The target is an aspartate/glutamate racemase family protein from Psychrobacillus, or possibly one domain of it.

Target sequence: MKICLISATTASLAPIEKALKEVAPEVEYVHLLDSSLLKQLKEKGQIDEQITLRFDTLITLAVDAKCDGVLFTCSAFNDLANYFDEKFTIPIVRSDQGLINELLQYDNVGIVSTVKETPPVLISSLKKVRPDQIIKTVVEDGLIHLAEKGDFESHDKILQGHIDSLAEEVEVIGLSQFSIAHLKGQVQINKPIIDPAQTAVKEIIKRINESA

Starting minibinder sequence: MERYEAVIARIDAERPSYDLKIIARTEDGELEIVLRMNLKTFEEARRMAERGLELYEPNILEVR

Predicted complex (target, then binder):
Amino acid sequence: MKICLISATTASLAPIEKALKEVAPEVEYVHLLDSSLLKQLKEKGQIDEQITLRFDTLITLAVDAKCDGVLFTCSAFNDLANYFDEKFTIPIVRSDQGLINELLQYDNVGIVSTVKETPPVLISSLKKVRPDQIIKTVVEDGLIHLAEKGDFESHDKILQGHIDSLAEEVEVIGLSQFSIAHLKGQVQINKPIIDPAQTAVKEIIKRINESA
Amino acid sequence: MERYEAVIARIDAERPSYDLKIIARTEDGELEIVLRMNLKTFEEARRMAERGLELYEPNILEVR
């Protein structure tokens, strides 16, 4: 089994590699990194034909390299993953699909984020399938400054406190970003905590097995 | 000048493996597409490099 990881930045490489090692160490993978993609999106303000053609090229290379499936690692392009999944014969999976599928199994979910813009998008995706799902969010938008200063101890401790409190109110906690996935191993609670990178790996493997 | 180049890099000294870069050289600078594909032979790496150039070169990318 060979998985192609399509990335638009270097920031997702280490978290997804760690998840692959933990979940499926026998699975072979390749990286296709086009660092121009996020720059183009920021400059253009929307996904256009040129960006779409670049993803077509990357996916074609993955097929030519005999990859069994493609996992997108950057959420900004997840709508293109859906589009290309219909176009190609191998599965092409969004970065957040595994997290979504796990959270949909619960009536009452918690979401933890350090990015203010992330929870509304994730909530919209969940509500499309389960409009009556109870969703509670904790957003610490300012924590990025601690991480930028290298104070990861303070950054993680604040989030651990939020996870502990949120666990009392919900059935499950979703970590909404690869950058905070490591918190799953740092807390002791009696509720499930969903790692977005681990669930992404599990989802692409499941999809590949279902296509066989 | 050169628009797109492919660079083949040998990664593993014990067992040959190869990665690729597609490099677009423009008047405004250099843009890299990194293809860490772990290809097993130089001939396979050469074919994939040529395929990458064919696919990228017609789509002249203006990143400014």
């Amino acid at each position: 089994m060979k998985i192609c990881l399509i990335s638009a930045t270097t920031a997702s490489l280490a978290p997804i590699e760690k998840a692959l090692k933990e979940v499926a160490p026998e699975v072979e993978y390749v990286h296709l990194l086009d660092s121009s993609l996020l720059k183009q999106l920021k400059e253009k303000g929307q996904i256009d034909e040129q960006i779409t053609l670049r993803f077509d090229t990357l996916i074609t290379l993955a097929v030519d390299a005999k990859c069994d499936g493609v996992l997108f690692t950057c959420s900004a392009f997840n709508d293109l993953a859906n589009y290309f999944d219909e176009k190609f014969t191998i599965p092409i999976v969004r970065s957040d699909q595994g997290l979504i599928n796990e959270l949909l199994q619960y009536d009452n979910v918690g979401i933890v984020s350090t990015v203010k813009e992330t929870p509304p998008v994730l909530i919209s995706s969940l509500k499309k399938v389960r409009p009556d799902q109870i969703i509670k969010t904790v957003v610490e938008d300012g924590l990025i400054h601690l991480a930028e200063k290298g104070d990861f101890e303070s950054h993680d401790k604040i989030l651990q406190g939020h996870i502990d409190s949120l666990a009392e109110e919900v059935e499950v906690i979703g970590l909404s970003q690869f950058s905070i996935a490591h918190l799953k191993g740092q807390v002791q609670i009696n509720k499930p905590i969903i790692d977005p990178a681990q669930t992404a790996v599990k989802e692409i493997i499941k999809r590949i097995n279902e296509s066989a | 000048m050169e628009r797109y180049e492919a660079v083949i890099a040998r990664i593993d000294a014990e067992r040959p493996s190869y990665d690729l870069k597609i490099i677009a050289r423009t008047e405004d600078g250099e843009l890299e597409i990194v293809l860490r594909m772990n290809l097993k032979t130089f001939e396979e790496a050469r074919r994939m490099a040529e395929r990458g150039l064919e696919l990228y070169e017609p789509n002249i990318l203006e990143v400014r």

All structures and binding outcomes described here were predicted by computer, and none was measured.

The first candidate made the replacements Leu35Met/Arg51Trp/Asn59Tyr in the starting binder, which served as the reference. Leu35, on the third strand, had packed against the target's Leu32 and Leu61. Helical Arg51 had formed a salt bridge with target Asp64, and loop residue Asn59 had rested on target Leu53. The candidate was predicted to bind much more weakly. No reliable pose emerged. Tryptophan cannot keep a salt bridge, but any of the three replacements could have contributed.

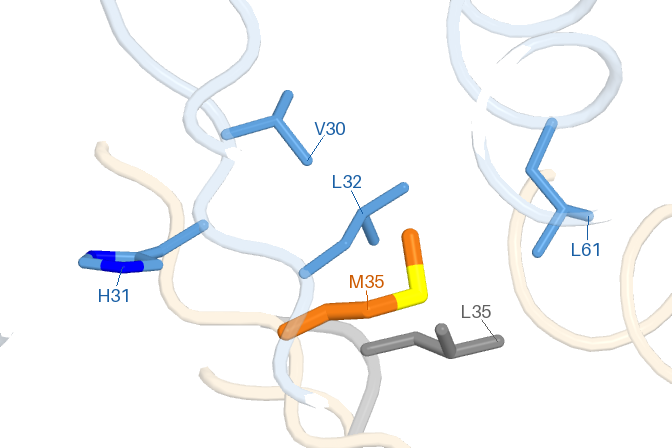
Leu35Met near target Val30, His31, Leu32 and Leu61, with the old side chain gray, the new one orange and target residues blue. Dashes in these pictures mark polar contacts in a single prediction; only those that persist from model to model count as bonds in the text.

Tyr56Gln/Asn59Leu/Leu61His altered the binder's helix and the following loop. Tyr56 had lain against the target's Arg54 and Thr57, and Asn59 against its Leu53, while binder Leu61 had grazed target Gln50. The combination was predicted to be harmful. Its placement was uncertain, so losing the aromatic packing at position 56 was only one possible cause.

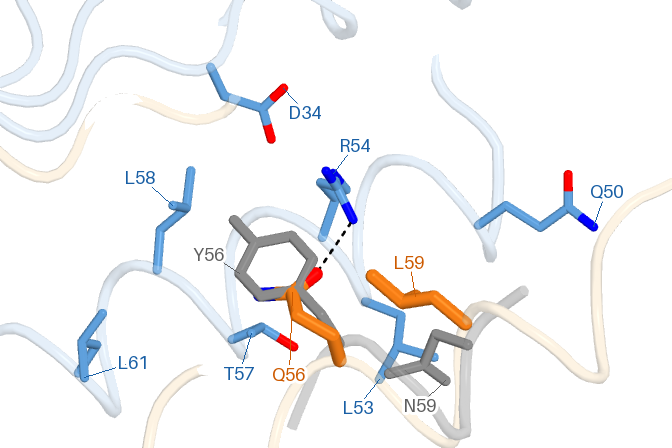
Tyr56Gln and Asn59Leu near target Leu53, Arg54 and Thr57.

In Tyr4Phe/Leu35Met/Ile60Trp, Leu35 was changed along with two peripheral residues: first-strand Tyr4, which had brushed target Arg54, and loop residue Ile60, which had brushed target Gln50. These replacements were predicted to be harmless, with no clear gain. Met35 kept the packing on the target's Leu32 and Leu61, Trp60 leaned on its Arg54, and Phe4 made no lasting contact. Methionine apparently could substitute for leucine, casting suspicion on the first candidate's other two replacements. The reference was retained.

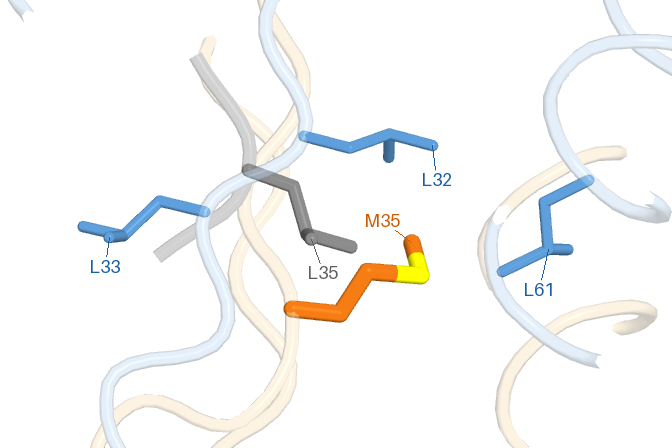
Leu35Met near target Leu32, Leu33 and Leu61, with the old binder overlaid on the new pose.

Leu55Ala shortened a helical side chain that had touched the target's Thr57, Thr60 and Leu61. On its own, it was predicted to be very harmful. The binder no longer docked convincingly. Alanine's single methyl group probably could not span these three residues of the target helix, suggesting that Leu55 was an anchor.

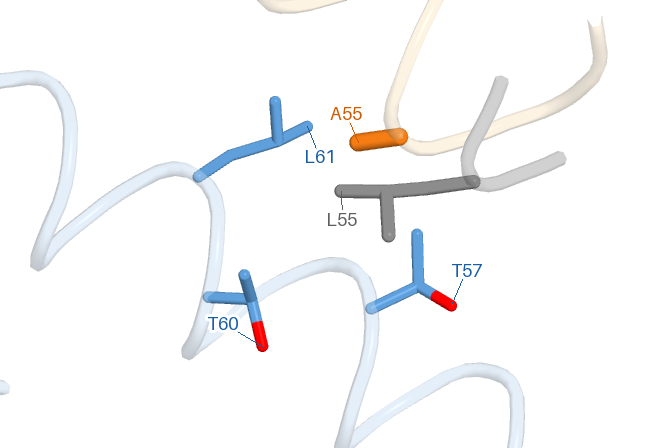
Leu55Ala beside target Thr57, Thr60 and Leu61.

Leu31Ser/Glu32Leu/Ile33Phe rewrote part of the binder's third strand. Leu31 had packed on target Ser36 and Ile33 on target Asp34, while Glu32 had lightly touched target Leu33 and Ser35. Binding was predicted to be weaker. No dependable structure showed why, although serine's smaller size or phenylalanine's bulk might have spoiled the fit.

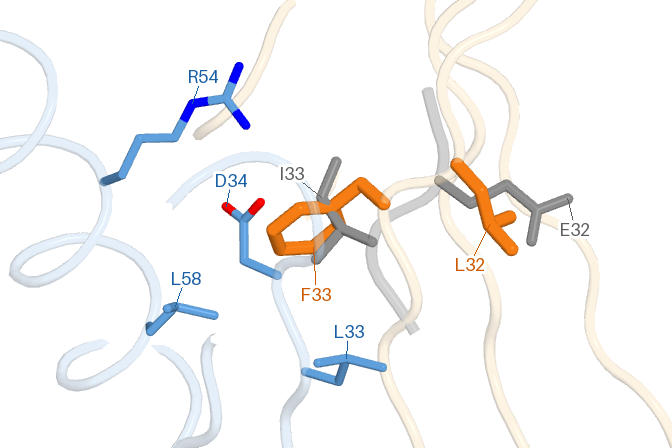
Ile33Phe and Glu32Leu near target Leu33, Asp34, Arg54 and Leu58.

Leu55Tyr/Ile60Asn/Leu61His changed the leucine lying on the target's Thr57, Thr60 and Leu61, plus two loop residues that skimmed its Gln50. This candidate was predicted to bind far more weakly, and its pose was unresolved. Tyrosine may have been too large where alanine had seemed too small, but the loop replacements could also have been responsible.

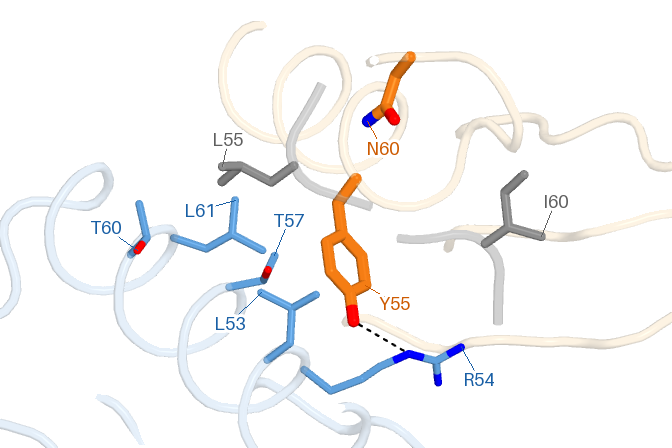
Leu55Tyr and Ile60Asn near target Leu53, Arg54, Thr57, Thr60 and Leu61.

Ile33Val/Leu35Ala/Tyr56Phe trimmed three side chains. Ile33 had contacted the target's Asp34, Leu35 its Leu32 and Leu61, and Tyr56 its Arg54 and Thr57. The set was predicted to be harmless, leaving binding about level. Phe56 preserved the ring's contacts, so the hydroxyl seemed dispensable, while Val33 and Ala35 touched the target only lightly. The binder shifted, and Arg36 replaced Val34 as the backbone partner of target Leu33. This rearrangement may have offset the lost packing. The reference stayed the same.

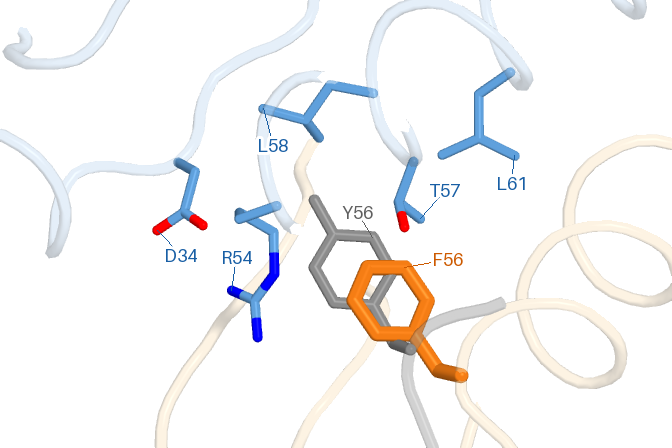
Tyr56Phe near target Arg54, Thr57 and Leu58.

Arg36Ile changed a third-strand residue that had made a salt bridge with target Glu17, and had both packed on target His31 and hydrogen-bonded to it through the backbone. The candidate was predicted to bind much more tightly and became the reference. In a shifted pose, Ile36 packed on the target's Leu32, Leu35 on its Leu33 and Met37 on its Leu13. Isoleucine is nonpolar and favors strands, so it probably supported a better pairing with the target's hydrophobic strand, worth more than the salt bridge.

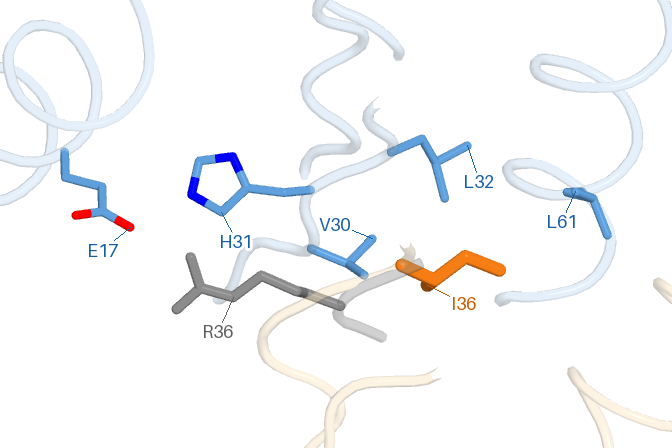
Arg36Ile near target Glu17, His31 and Leu32.

Leu39His altered a loop residue that had packed on target Val30 in the new reference. The replacement was predicted to be strongly harmful. No trustworthy pose remained. A flat, polar imidazole was probably a poor partner for valine, and may have loosened this end of the interface.

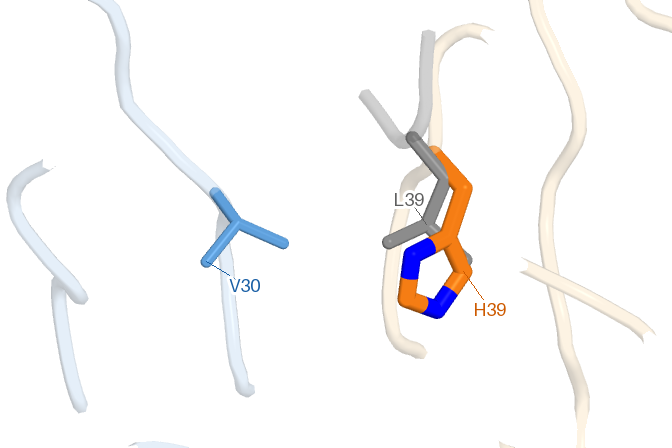
Leu39His beside target Val30.

Tyr56Asp put a small acidic side chain on the binder's helix, where the ring had rested on target Thr57. Much weaker binding was predicted, without a well-defined complex. Since phenylalanine had been tolerated in an earlier combination, the likely costs were losing the ring and bringing a charge near the target's nonpolar helix face.

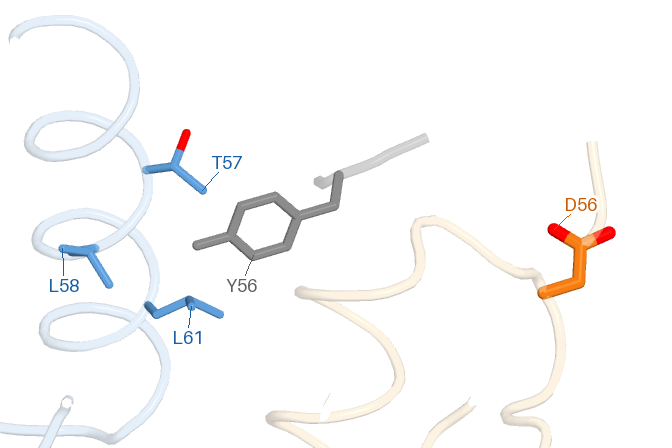
Tyr56Asp near target Thr57, Leu58 and Leu61, with the variant overlaid on the earlier design's pose.

Ala13Gly/Lys40Arg involved two loop positions. Ala13 had made no persistent target contact, and Lys40 had lain against target Glu28. The pair was predicted to be helpful and was carried forward. Gly13 still made no steady contact and Arg40 only grazed target Glu28. However, binder Arg15 gained a salt bridge to that glutamate, and binder Glu44 no longer sat close to it. Better charge pairing may explain the gain, though neither replacement was tested alone.

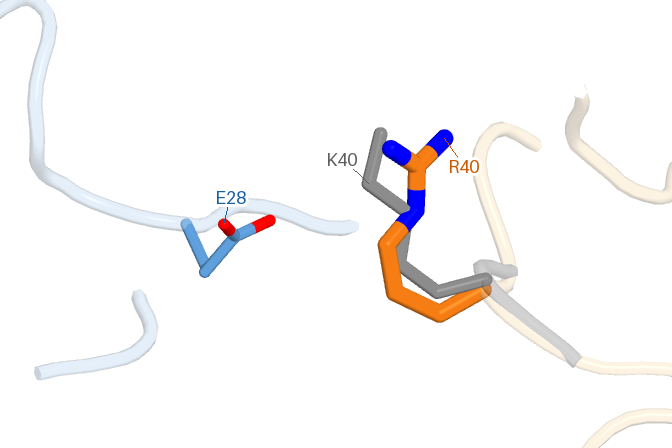
Lys40Arg beside target Glu28.

Pro58Glu/Asn59Leu/Val63Leu changed the end of the helix and the loop beyond it, where none of the three residues now touched the target consistently. This candidate was predicted to bind more tightly and took over as the reference. Leu59 packed on the target's Leu53 and Thr57, Leu63 brushed its Arg54, and Glu58 made no stable contact. Binder Ile60 and Glu62 gained backbone hydrogen bonds with target Gln50. Added nonpolar contact and a better-seated loop plausibly helped, but the credit belonged to the set. Asn59Leu had also appeared in a candidate predicted to bind more weakly, showing how little a combination reveals about one member.

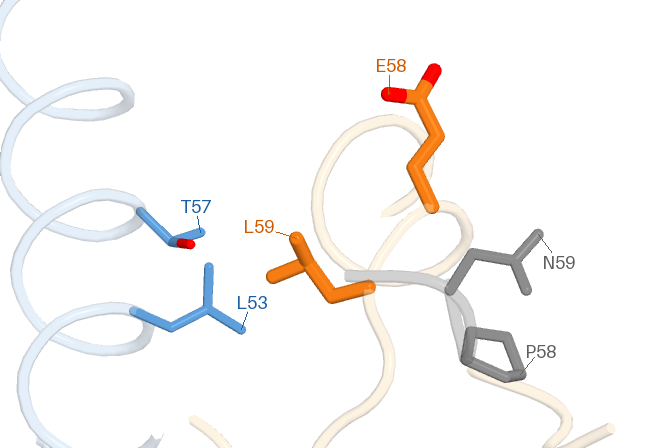
Asn59Leu and Pro58Glu near target Leu53 and Thr57.

Gly52Leu added a side chain where the binder's helix had just touched target Leu61. It was predicted to be very harmful. Leu52 did pack on that leucine, but binder Leu55 lost its contact there, Leu59 left target Thr57, and Ile60 lost its hydrogen bond to target Gln50. Glycine probably allowed a close approach of the helices that the added bulk prevented.

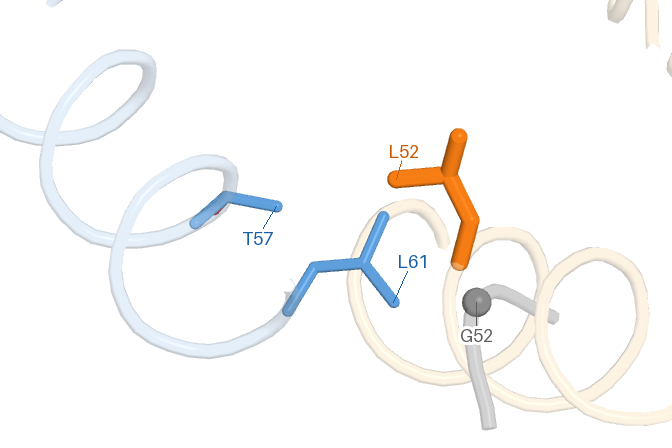
Gly52Leu near target Thr57 and Leu61.

Ile33Val/Ile36Glu/Met37Phe returned to the third strand. Ile33 had skimmed the target's Leu33, Asp34 and Arg54, and Ile36 had packed on its Leu32. Met37 had contacted its Leu13, His31 and Leu33, with a backbone hydrogen bond to His31. Binding was predicted to be far weaker. The pose shifted: Glu36 displaced Leu35 as the backbone partner of target Leu33, Val33 hydrogen-bonded to target Ser35, and Phe37 moved onto the target's Val30, Leu32, Leu61 and Ala65. The strand had apparently slipped into a less favorable alignment.

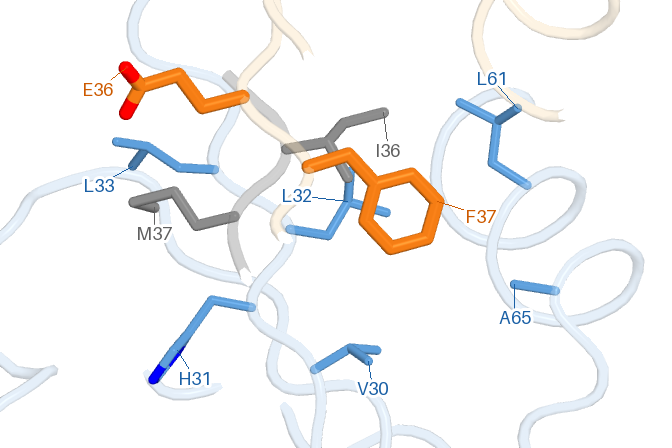
Met37Phe and Ile36Glu near target Val30, Leu32, Leu33, Leu61 and Ala65, with the old binder overlaid on the new pose.

Ile36Glu was then tried alone, again replacing the side chain that packed on target Leu32. A large loss of binding was predicted. Glu36 formed a backbone hydrogen bond with target His31, as the original arginine had, while Leu35 lost its pairing with target Leu33 and Arg15 its salt bridge with target Glu28. Both charges had now fared worse than isoleucine, suggesting that a nonpolar residue here held the strand in register.

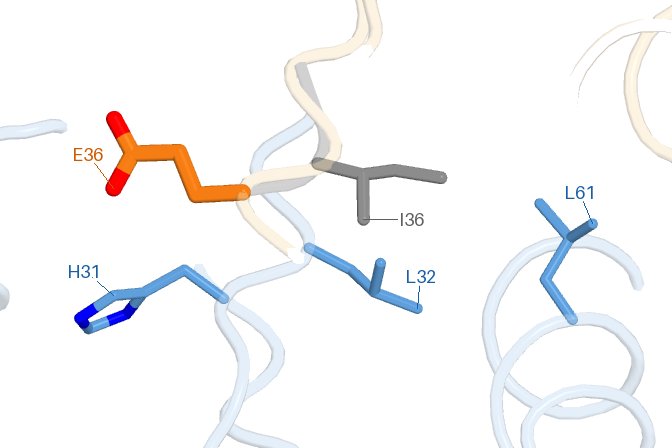
Ile36Glu near target His31, Leu32 and Leu61.

Asn38Leu/Leu61Asn exchanged polar and nonpolar character at two loop sites. Asn38 had packed on target Tyr29 and hydrogen-bonded to its backbone, while binder Leu61 had rested on target Leu53 and Arg54. Together they were predicted to be severely harmful. Leu38 only brushed the target's Val30 and His31, Asn61 lost steady contact, and the strand pairing shifted. Leucine's side chain cannot hydrogen-bond and asparagine offers little nonpolar surface, so either could have unsettled the pose.

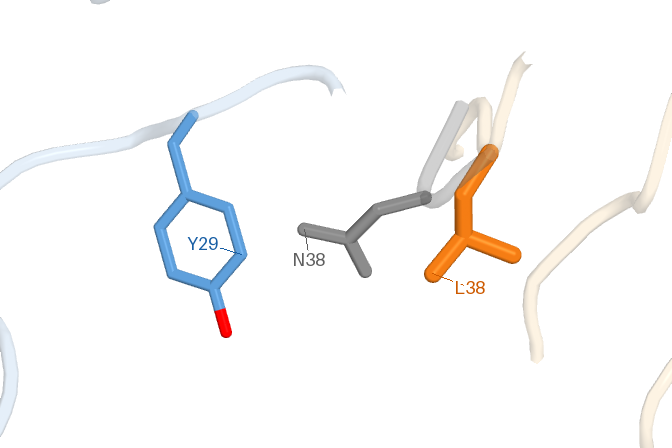
Asn38Leu beside target Tyr29.

Arg15Gln/Leu59Phe/Ile60Arg changed three loop residues. Arg15 had formed the salt bridge with target Glu28, Leu59 had packed on target Leu53 and Thr57, and Ile60 had made a backbone hydrogen bond with target Gln50. The candidate was predicted to bind much more weakly. Gln15 and Arg60 made no lasting contacts, Phe59 barely reached leucine's former partners, and binder Glu44 again approached target Glu28. Poorer charge pairing and looser loop packing probably both contributed.

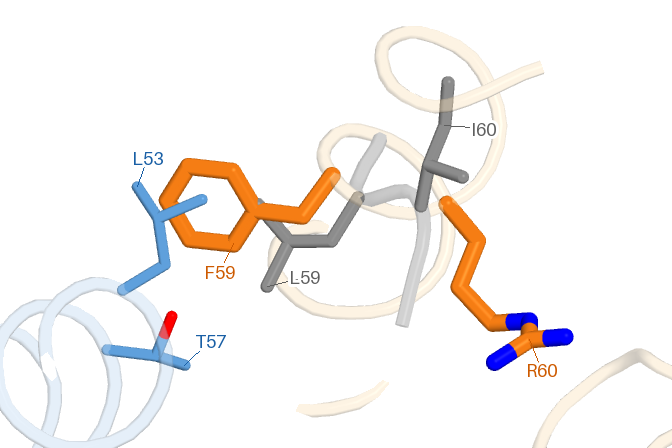
Leu59Phe and Ile60Arg near target Leu53 and Thr57.

The best design overall carried Ala13Gly/Arg36Ile/Lys40Arg/Pro58Glu/Asn59Leu/Val63Leu. It had a confidently modelled interface and was predicted to bind far more tightly than the starting binder.

Final sequence: MERYEAVIARIDGERPSYDLKIIARTEDGELEIVLIMNLRTFEEARRMAERGLELYEELILELR

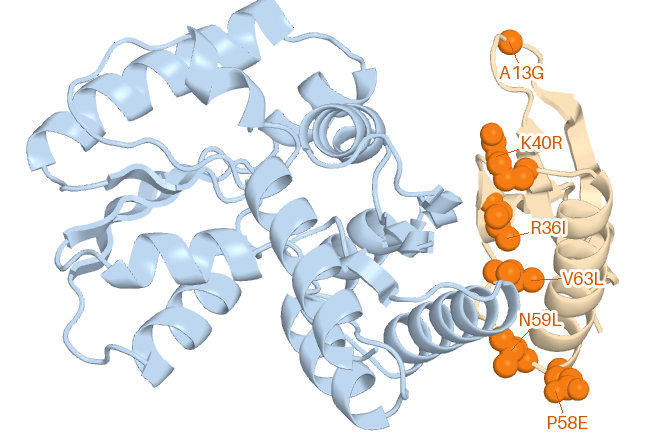
The whole final complex, with the target pale blue, the binder pale orange and side chains that differ from the start shown as orange spheres.

The predictions favored a binder that paired with the target's strand while covering the neighboring helix. Binder Leu35 and Met37 made backbone hydrogen bonds with target Leu33 and His31, with nonpolar Ile36 on target Leu32 and Leu39 on target Val30. Against the target helix, they favored leucine at binder position 55, an aromatic ring at 56 and tiny glycine at 52. Less certainly, since these were changed only in combinations, they favored binder leucines at 59 and 61 near target Leu53, and Asn38 bonding to target Tyr29. Salt bridges bordered this core, including binder Arg15 with target Glu28 and binder Arg51 with target Asp64. The clearest things to avoid were charge at binder position 36, histidine at 39, bulk at 52, a shortened side chain at 55 and aspartate at 56.